# A nanobody against a Lichenihabitans cupin

A loop tryptophan was the landmark of this site on a cupin domain-containing protein from Lichenihabitans. Beside it lay strands bearing hydrophobic side chains, and beyond them a proline-rich stretch.

Target sequence, possibly one domain of the protein: MSVVVSPVPIAVAKTGVPLTLAPIVPEWVVSGAPVARNAILSHSKDWTAFTMEWDCTTGEFDWFYDLDETVHILEGSVILDDGHGPARHLGVGDIVFFPAGSRVRWRVETYVHKLAFFRQPFPKAMSFGLKVTRRLNRMARSAMGRAPASSGKAKGVA

Starting nanobody: QVQLVESGGGLVQPRGSLRLSCAASGFTSNIFFMSWYRQAPGKEREMVSTIELRDGATNYSDSVKGRFTISRDNAKNTVYLHMNSLKPEDTAVYYCNALGMSGNPWGQGTQVTVSS

Modelled complex:
Amino acid sequence: MSVVVSPVPIAVAKTGVPLTLAPIVPEWVVSGAPVARNAILSHSKDWTAFTMEWDCTTGEFDWFYDLDETVHILEGSVILDDGHGPARHLGVGDIVFFPAGSRVRWRVETYVHKLAFFRQPFPKAMSFGLKVTRRLNRMARSAMGRAPASSGKAKGVA
Amino acid sequence: QVQLVESGGGLVQPRGSLRLSCAASGFTSNIFFMSWYRQAPGKEREMVSTIELRDGATNYSDSVKGRFTISRDNAKNTVYLHMNSLKPEDTAVYYCNALGMSGNPWGQGTQVTVSS
């Protein structure tokens, strides 16, 4: 069965791409000599969200999050401590979300390999404006039985 | 960790040109994208242009395509925005932003004013 041609192409990536050295901020390293590497796999059209592959060797460090980050462990393990309860051990298949503003102690005993999804958070006022614009556009589309011009989401490329 | 300093703003006549600079300092090794945003009075901040530092890929908003060019000098940790054919609607504070593993800092902004 054939499909309709998409107006924009999808981006397909496979894990296991070559990774580039990506040193951890030296002031964040607590112990050891962790060697970190990463590669960007894809990004949103407005460059506010992206997918990354990352790995890291033995070491202990603090990570300070400015972006929302979702992690899926592909290989190895890590111990994470955000100071809210006991430290947590994550292994293959586990998923963790790091909200922007969080600080987490990472301890890598041997090796960890992850897939990560990042997004730039919007302030609450900006998010509210986008929701109102989308509601008004939906109302305009239905009022006369005609399709409206476009959604408000398309205004101002980020 | 990373500090961004913009420069190059000023007053210019319509159809004129300016070059903005954004110099990054501190721990810059994990910056993936550098971008220019702008904010006109009473309006929301909007993306103008982005460059991926590793491969040089660029993106532009529709309002500036063909008039503005973003470029990089990785040795100096600096990106540039070359603005040509300037219009009064380009009047705004222009902000530099970096996006990477180590943070998402913003610069202080530089004013661009296009007057008749």
């Amino acid at each position: 069965m054939s499909v309709v041609v998409s107006p924009v192409p999808i981006a397909v990536a496979k894990t296991g791409v070559p990774l580039t050295l990506a040193p951890i901020v030296p002031e964040w390293v607590v112990s050891g000599a962790p060697v970190a590497r990463n590669a960007i796999l894809s990004h949103s059209k407005d460059w506010t969200a992206f997918t990354m592959e990352w790995d890291c060797t033995t070491g202990e460090f603090d990570w300070f999050y400015d972006l929302d980050e979702t992690v899926h462990i592909l290989e190895g393990s890590v111990i994470l401590d955000d100071g809210h309860g006991p430290a947590r051990h994550l292994g293959v298949g586990d998923i963790v979300f790091f909200p922007a503003g969080s600080r987490v102690r990472w301890r890598v005993e041997t090796y960890v390999h992850k897939l990560a999804f990042f997004r730039q958070p919007f302030p609450k006022a900006m998010s509210f404006g986008l929701k109102v614009t989308r509601r008004l556009n939906r109302m305009a589309r239905s009022a006369m039985g005609r399709a409206p011009a476009s959604s408000g989401k398309a205004k101002g490329v980020a | 960790q990373v500090q961004l300093v913009e420069s190059g703003g000023g007053l210019v006549q319509p159809r004129g040109s300016l070059r903005l600079s954004c110099a990054a300092s501190g721990f810059t090794s994990n910056i993936f994208f550098m971008s220019w945003y702008r904010q006109a009075p009473g309006k929301e901040r909007e993306m103008v242009s982005t460059i991926e530092l590793r491969d040089g890929a660029t993106n532009y908003s529709d309002s500036v395509k063909g008039r503005f060019t973003i470029s990089r000098d990785n040795a100096k940790n600096t990106v540039y925005l070359h603005m040509n054919s300037l219009k009064p609607e380009d009047t705004a504070v222009y902000y530099c932003n970096a996006l990477g593993m180590s943070g998402n800092p913003w610069g202080q902004g530089t004013q661009v004013t296009v007057s008749s």

Numbering is sequential along each chain and follows no antibody scheme. Nothing was measured at the bench: all structures and effects on binding were computed.

## The hydrophobic strands and the tryptophan loop

The first mutant, F32D in the binder's CDR1, ranked far worse than the starting design. The phenylalanine had rested on target strand residues N38, I40, F50 and M52, and with aspartate the complex could not be placed reliably. A charge was probably too costly to bury against this mostly greasy surface.

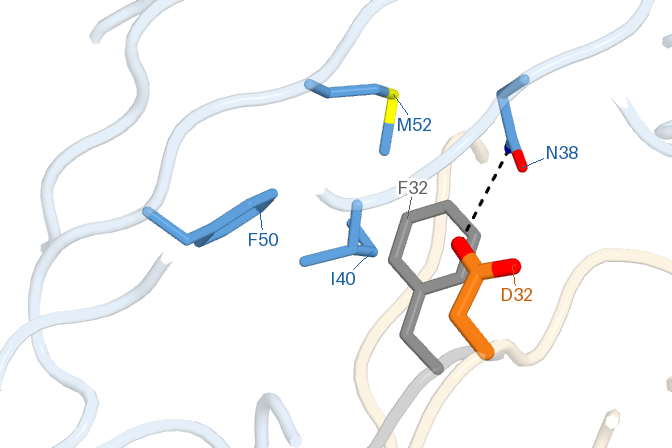
Binder mutation F32D beside target N38, I40, F50 and M52, with the old side chain gray, the new one orange and target residues blue. Here and below, any dashes link polar atoms that lie close in one sampled model; some don't hold up in repeat predictions, and the text doesn't count them.

With L99D in CDR3, computed binding fell steeply. The leucine had lain against target F50 and L67, and the mutant had no dependable binding mode. Here too, a carboxylate seemed a poor substitute for hydrocarbon.

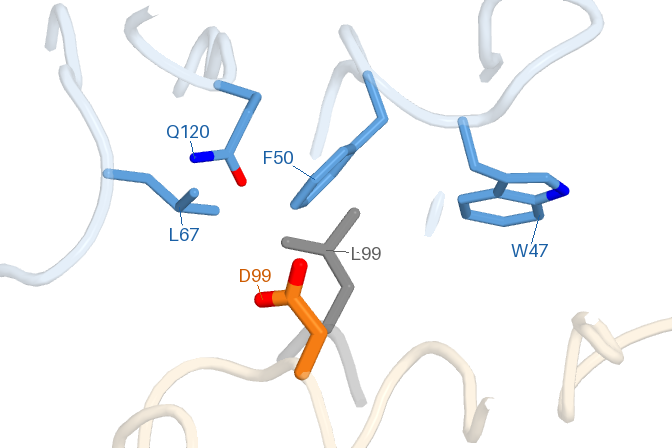
Binder L99D with target W47, F50, L67 and Q120.

E52F in CDR2 was predicted to be severely damaging. The glutamate had leaned on the landmark tryptophan, target W47. An aromatic partner might seem natural there, but no convincing complex emerged, leaving the cause uncertain.

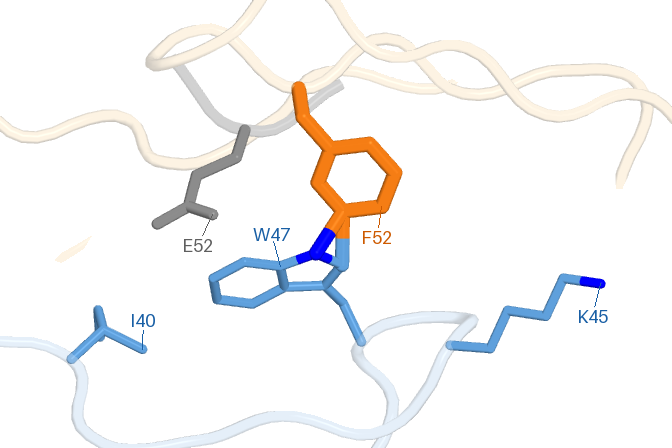
Binder E52F with target I40, K45 and W47.

F33V+M101E, pairing CDR1 and CDR3 mutations, ranked better and became the running best. Binder F33 had touched target H43, W47 and F50, whereas valine kept only W47. Binder M101 had sat among target M52, W54, W63 and F118; glutamate retained M52 and W63 and added a hydrogen bond to target N38.

The nanobody shifted, forming hydrogen bonds from its Y37 to the target D46 backbone and from its E52 to target H43. Binder M47 met target K45, while binder N59 lost its hydrogen bond to that residue's backbone. The pair may have allowed a better seating, though this mutant alone could not divide the credit.

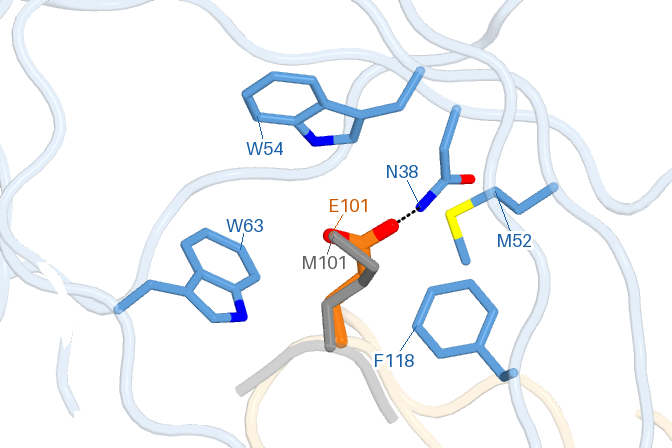
Binder M101E with target N38, M52, W54, W63 and F118.

On that background, F32L raised computed binding and was carried forward. Where the ring had pressed against target I40, F50 and M52, leucine only grazed N38, I40 and M52. The binder moved again, bringing its F27 onto target I24 and its R54 onto target T20. Taken with the aspartate result, this suggested that position 32 needed to be nonpolar but benefited from less bulk.

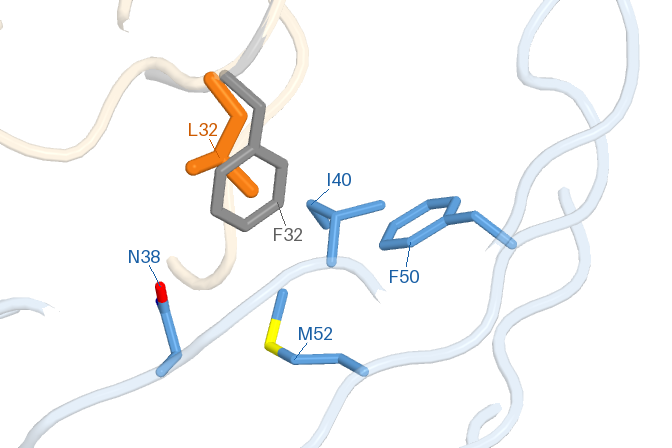
Binder F32L with target N38, I40, F50 and M52.

The E101N mutant was expected to be a stronger binder, and it became the running best. Asparagine kept the contact with target W63 but gave up M52 and the hydrogen bond to N38. Elsewhere, binder N104 met target D66 and binder W106 met target Q120, while binder S102 left target W28. Removing a charge from largely nonpolar surroundings may have been worth more than the lost bond.

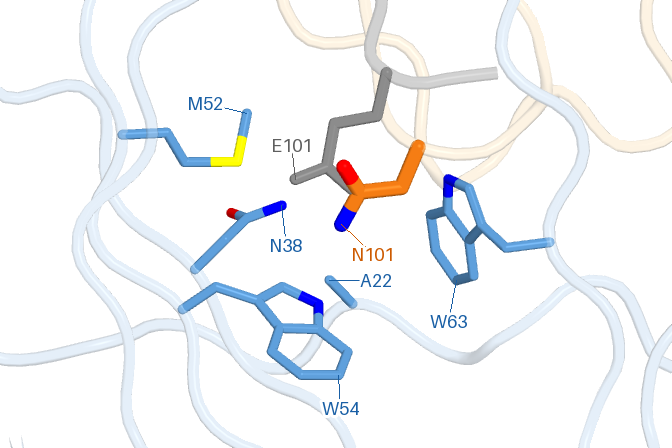
Binder E101N with target A22, N38, M52, W54 and W63.

## The polar edge and the residues around target W47

N30Y+R54F, spanning CDR1 and CDR2, sent computed binding sharply down. Binder N30 had touched target A22 and P23 and hydrogen-bonded to the P23 backbone. Binder R54 had lain against target T20 and bonded to both the backbone and side chain of N38. The mutant could not be positioned with confidence, plausibly because the rings failed to reproduce those bonds, but neither mutation was tested alone.

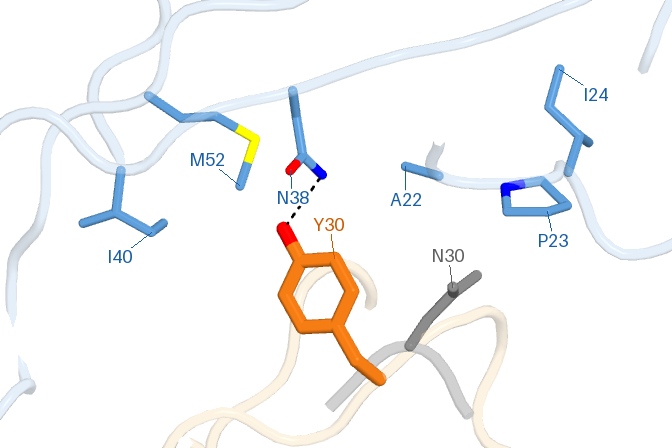
Binder N30Y with target A22, P23, I24 and N38.

V33F, restoring the original CDR1 residue, ranked far below the running best. Valine had touched only target W47, and phenylalanine reached I40 as well. However, the nanobody shifted, and its M47, N59 and Y60 all lost their hold on target K45. The larger side chain apparently disturbed the seating, which argued that valine mattered in its own right on this background.

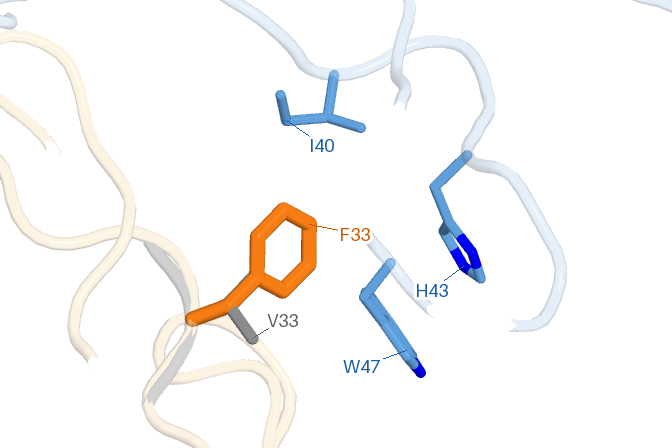
Binder V33F with target I40, H43 and W47, the old binder superimposed on the new pose.

A much weaker binder was expected from E52W. The glutamate's contact with target W47 gave way to a complex with no trustworthy arrangement. There may have been too little room for another indole beside the target's own.

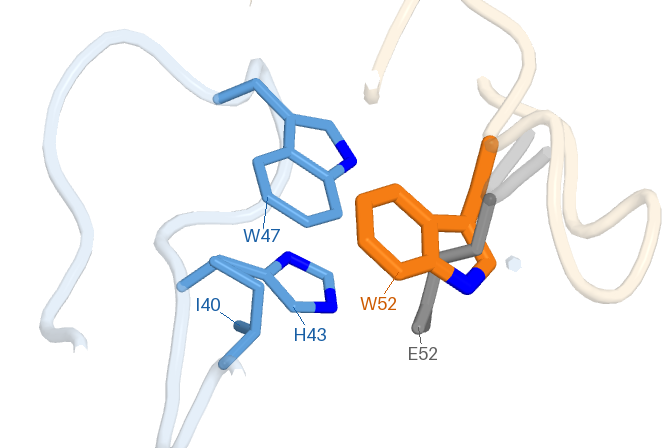
Binder E52W with target I40, H43 and W47.

L99Q was predicted to be highly damaging. In the running best, the leucine lay against target W47 and F50, and glutamine yielded no reliable placement. Since a neutral amide and a charged aspartate had both fared badly, the likely requirement was a hydrophobic partner for those rings.

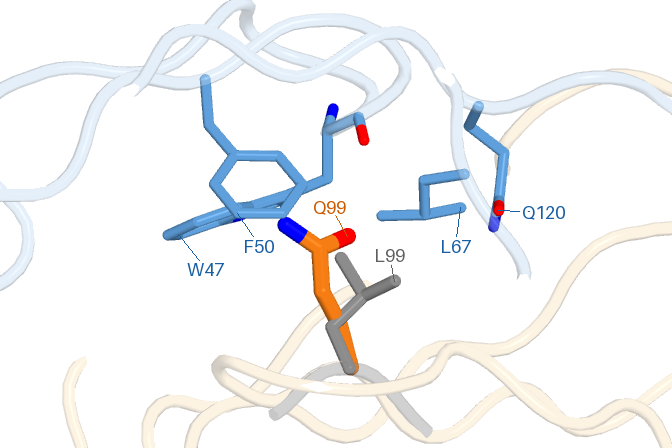
Binder L99Q with target W47, F50, L67 and Q120, the mutant superimposed on the earlier design's pose.

Computed binding dropped a long way with E52D. Aspartate preserved the charge but, being one methylene shorter, scarcely reached target W47. The binder shifted, separating its R54 from target T20 and its W106 from target Q120. Glutamate's length therefore seemed to matter, and charge alone was not enough.

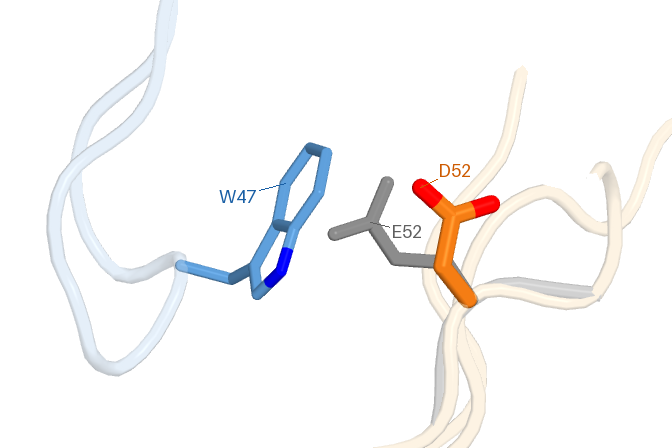
Binder E52D with target W47, the old binder overlaid on the new pose.

E52F, now made on the running best, ranked worse. This time the ring found a place against target W47 and added I40. In the altered pose, binder Q1 met target V25 and binder T50 met target D46, but binder N104 and W106 lost their packing against target D66 and Q120, respectively. The new contacts apparently did not repay those losses.

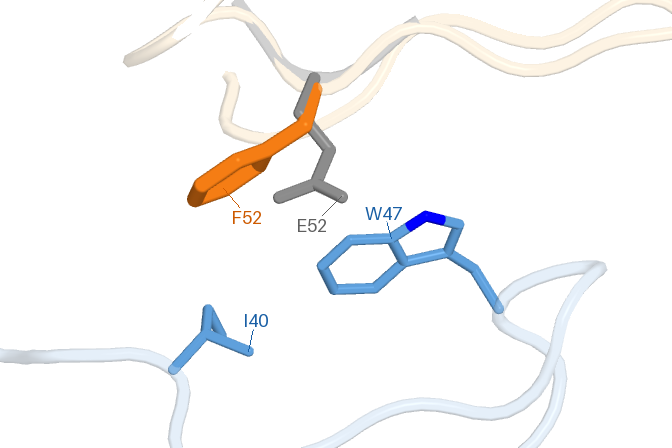
Binder E52F with target I40 and W47, the old binder overlaid on the new pose.

## The proline-rich stretch and the CDR3 flank

The F27Y+E52F mutant ranked far worse. Binder F27, in CDR1, had covered target P23, I24, V25 and P26, while binder E52 had touched target W47; the mutant gave no credible complex. The fall exceeded that for E52F alone on this background, hinting that the tyrosine hydroxyl was unwelcome, at least in this combination.

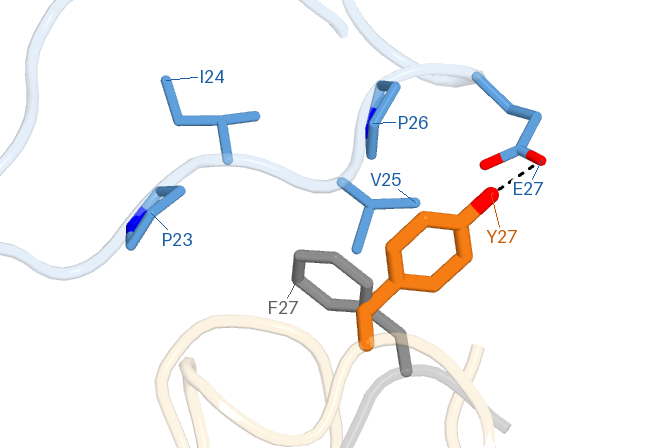
Binder F27Y with target P23, I24, V25, P26 and E27.

F27I lowered computed binding. Of the target stretch from P23 to P26, isoleucine reached only V25. It was still hydrophobic, but a compact, branched side chain probably could not replace a flat ring spread along the prolines.

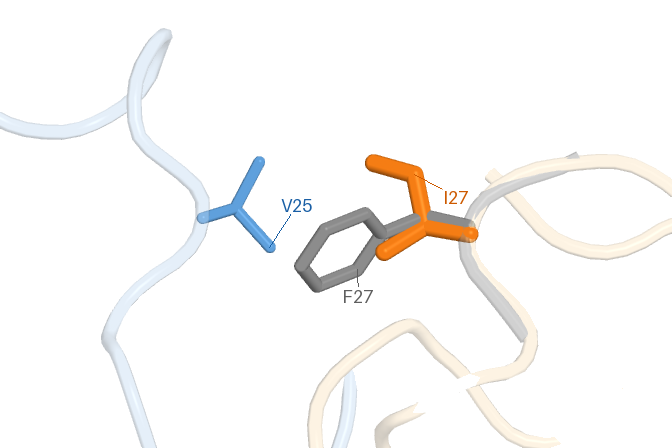
Binder F27I with target V25, the old binder superimposed on the new pose.

N104L in CDR3 was expected to weaken binding. The residue's backbone hydrogen bond to target D66 survived, but its packing moved from target D66 and L67 to Q120. As the pose changed, binder W106 lost its own contact with Q120, so leucine may have displaced a useful neighbour.

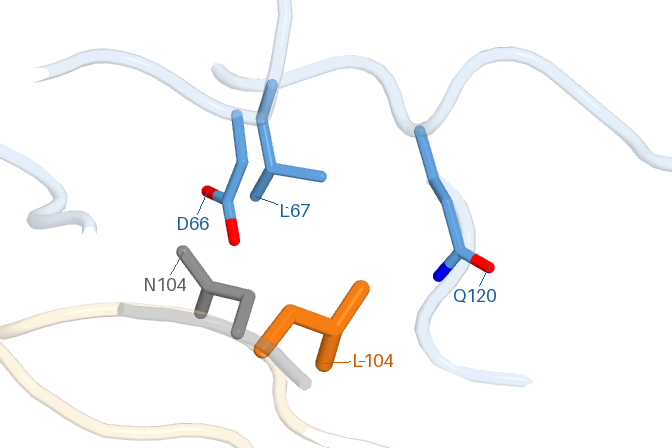
Binder N104L with target D66, L67 and Q120.

## The interface as a whole

The best design overall was F32L+F33V+M101N, which ranked far better than the start and had a confidently predicted interface.

Its sequence: QVQLVESGGGLVQPRGSLRLSCAASGFTSNILVMSWYRQAPGKEREMVSTIELRDGATNYSDSVKGRFTISRDNAKNTVYLHMNSLKPEDTAVYYCNALGNSGNPWGQGTQVTVSS

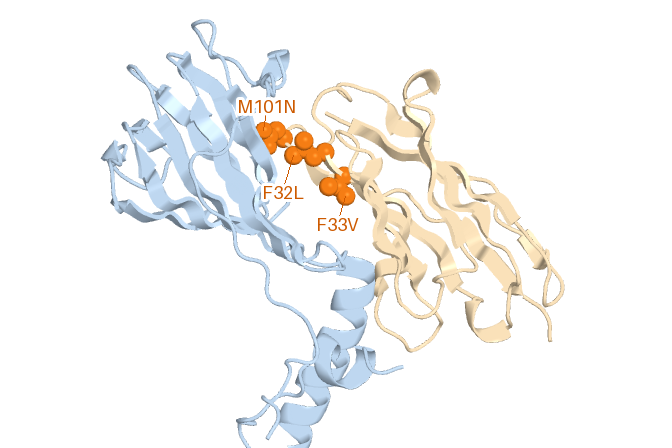
The whole complex, with the target pale blue, the binder pale orange and side chains that differ from the start as orange spheres.

The predictions favored a binder that surrounded target W47 with a small valine at 33, a glutamate at 52 and a hydrophobic leucine at 99, which also covered target F50. They preferred leucine at binder position 32 against target I40, a neutral asparagine at 101 against target W63, and phenylalanine at 27 along target P23 to P26.

Around that centre, they favored keeping the binder's polar contacts: N30 and R54, tested only together, at target P23 and N38, and N104 at target D66. The framework also took part, with binder Y37 bonding to the target D46 backbone, binder D62 forming a salt bridge with target K45, and binder W106 lying on target Q120, F122 and P123.

On the binder, the predictions argued against aspartate at 32, polar residues at 99, a bulky ring at 33, shorter or aromatic replacements at 52, isoleucine at 27 and leucine at 104. Side chains that let the whole nanobody settle tended to rank above those that merely added local contact.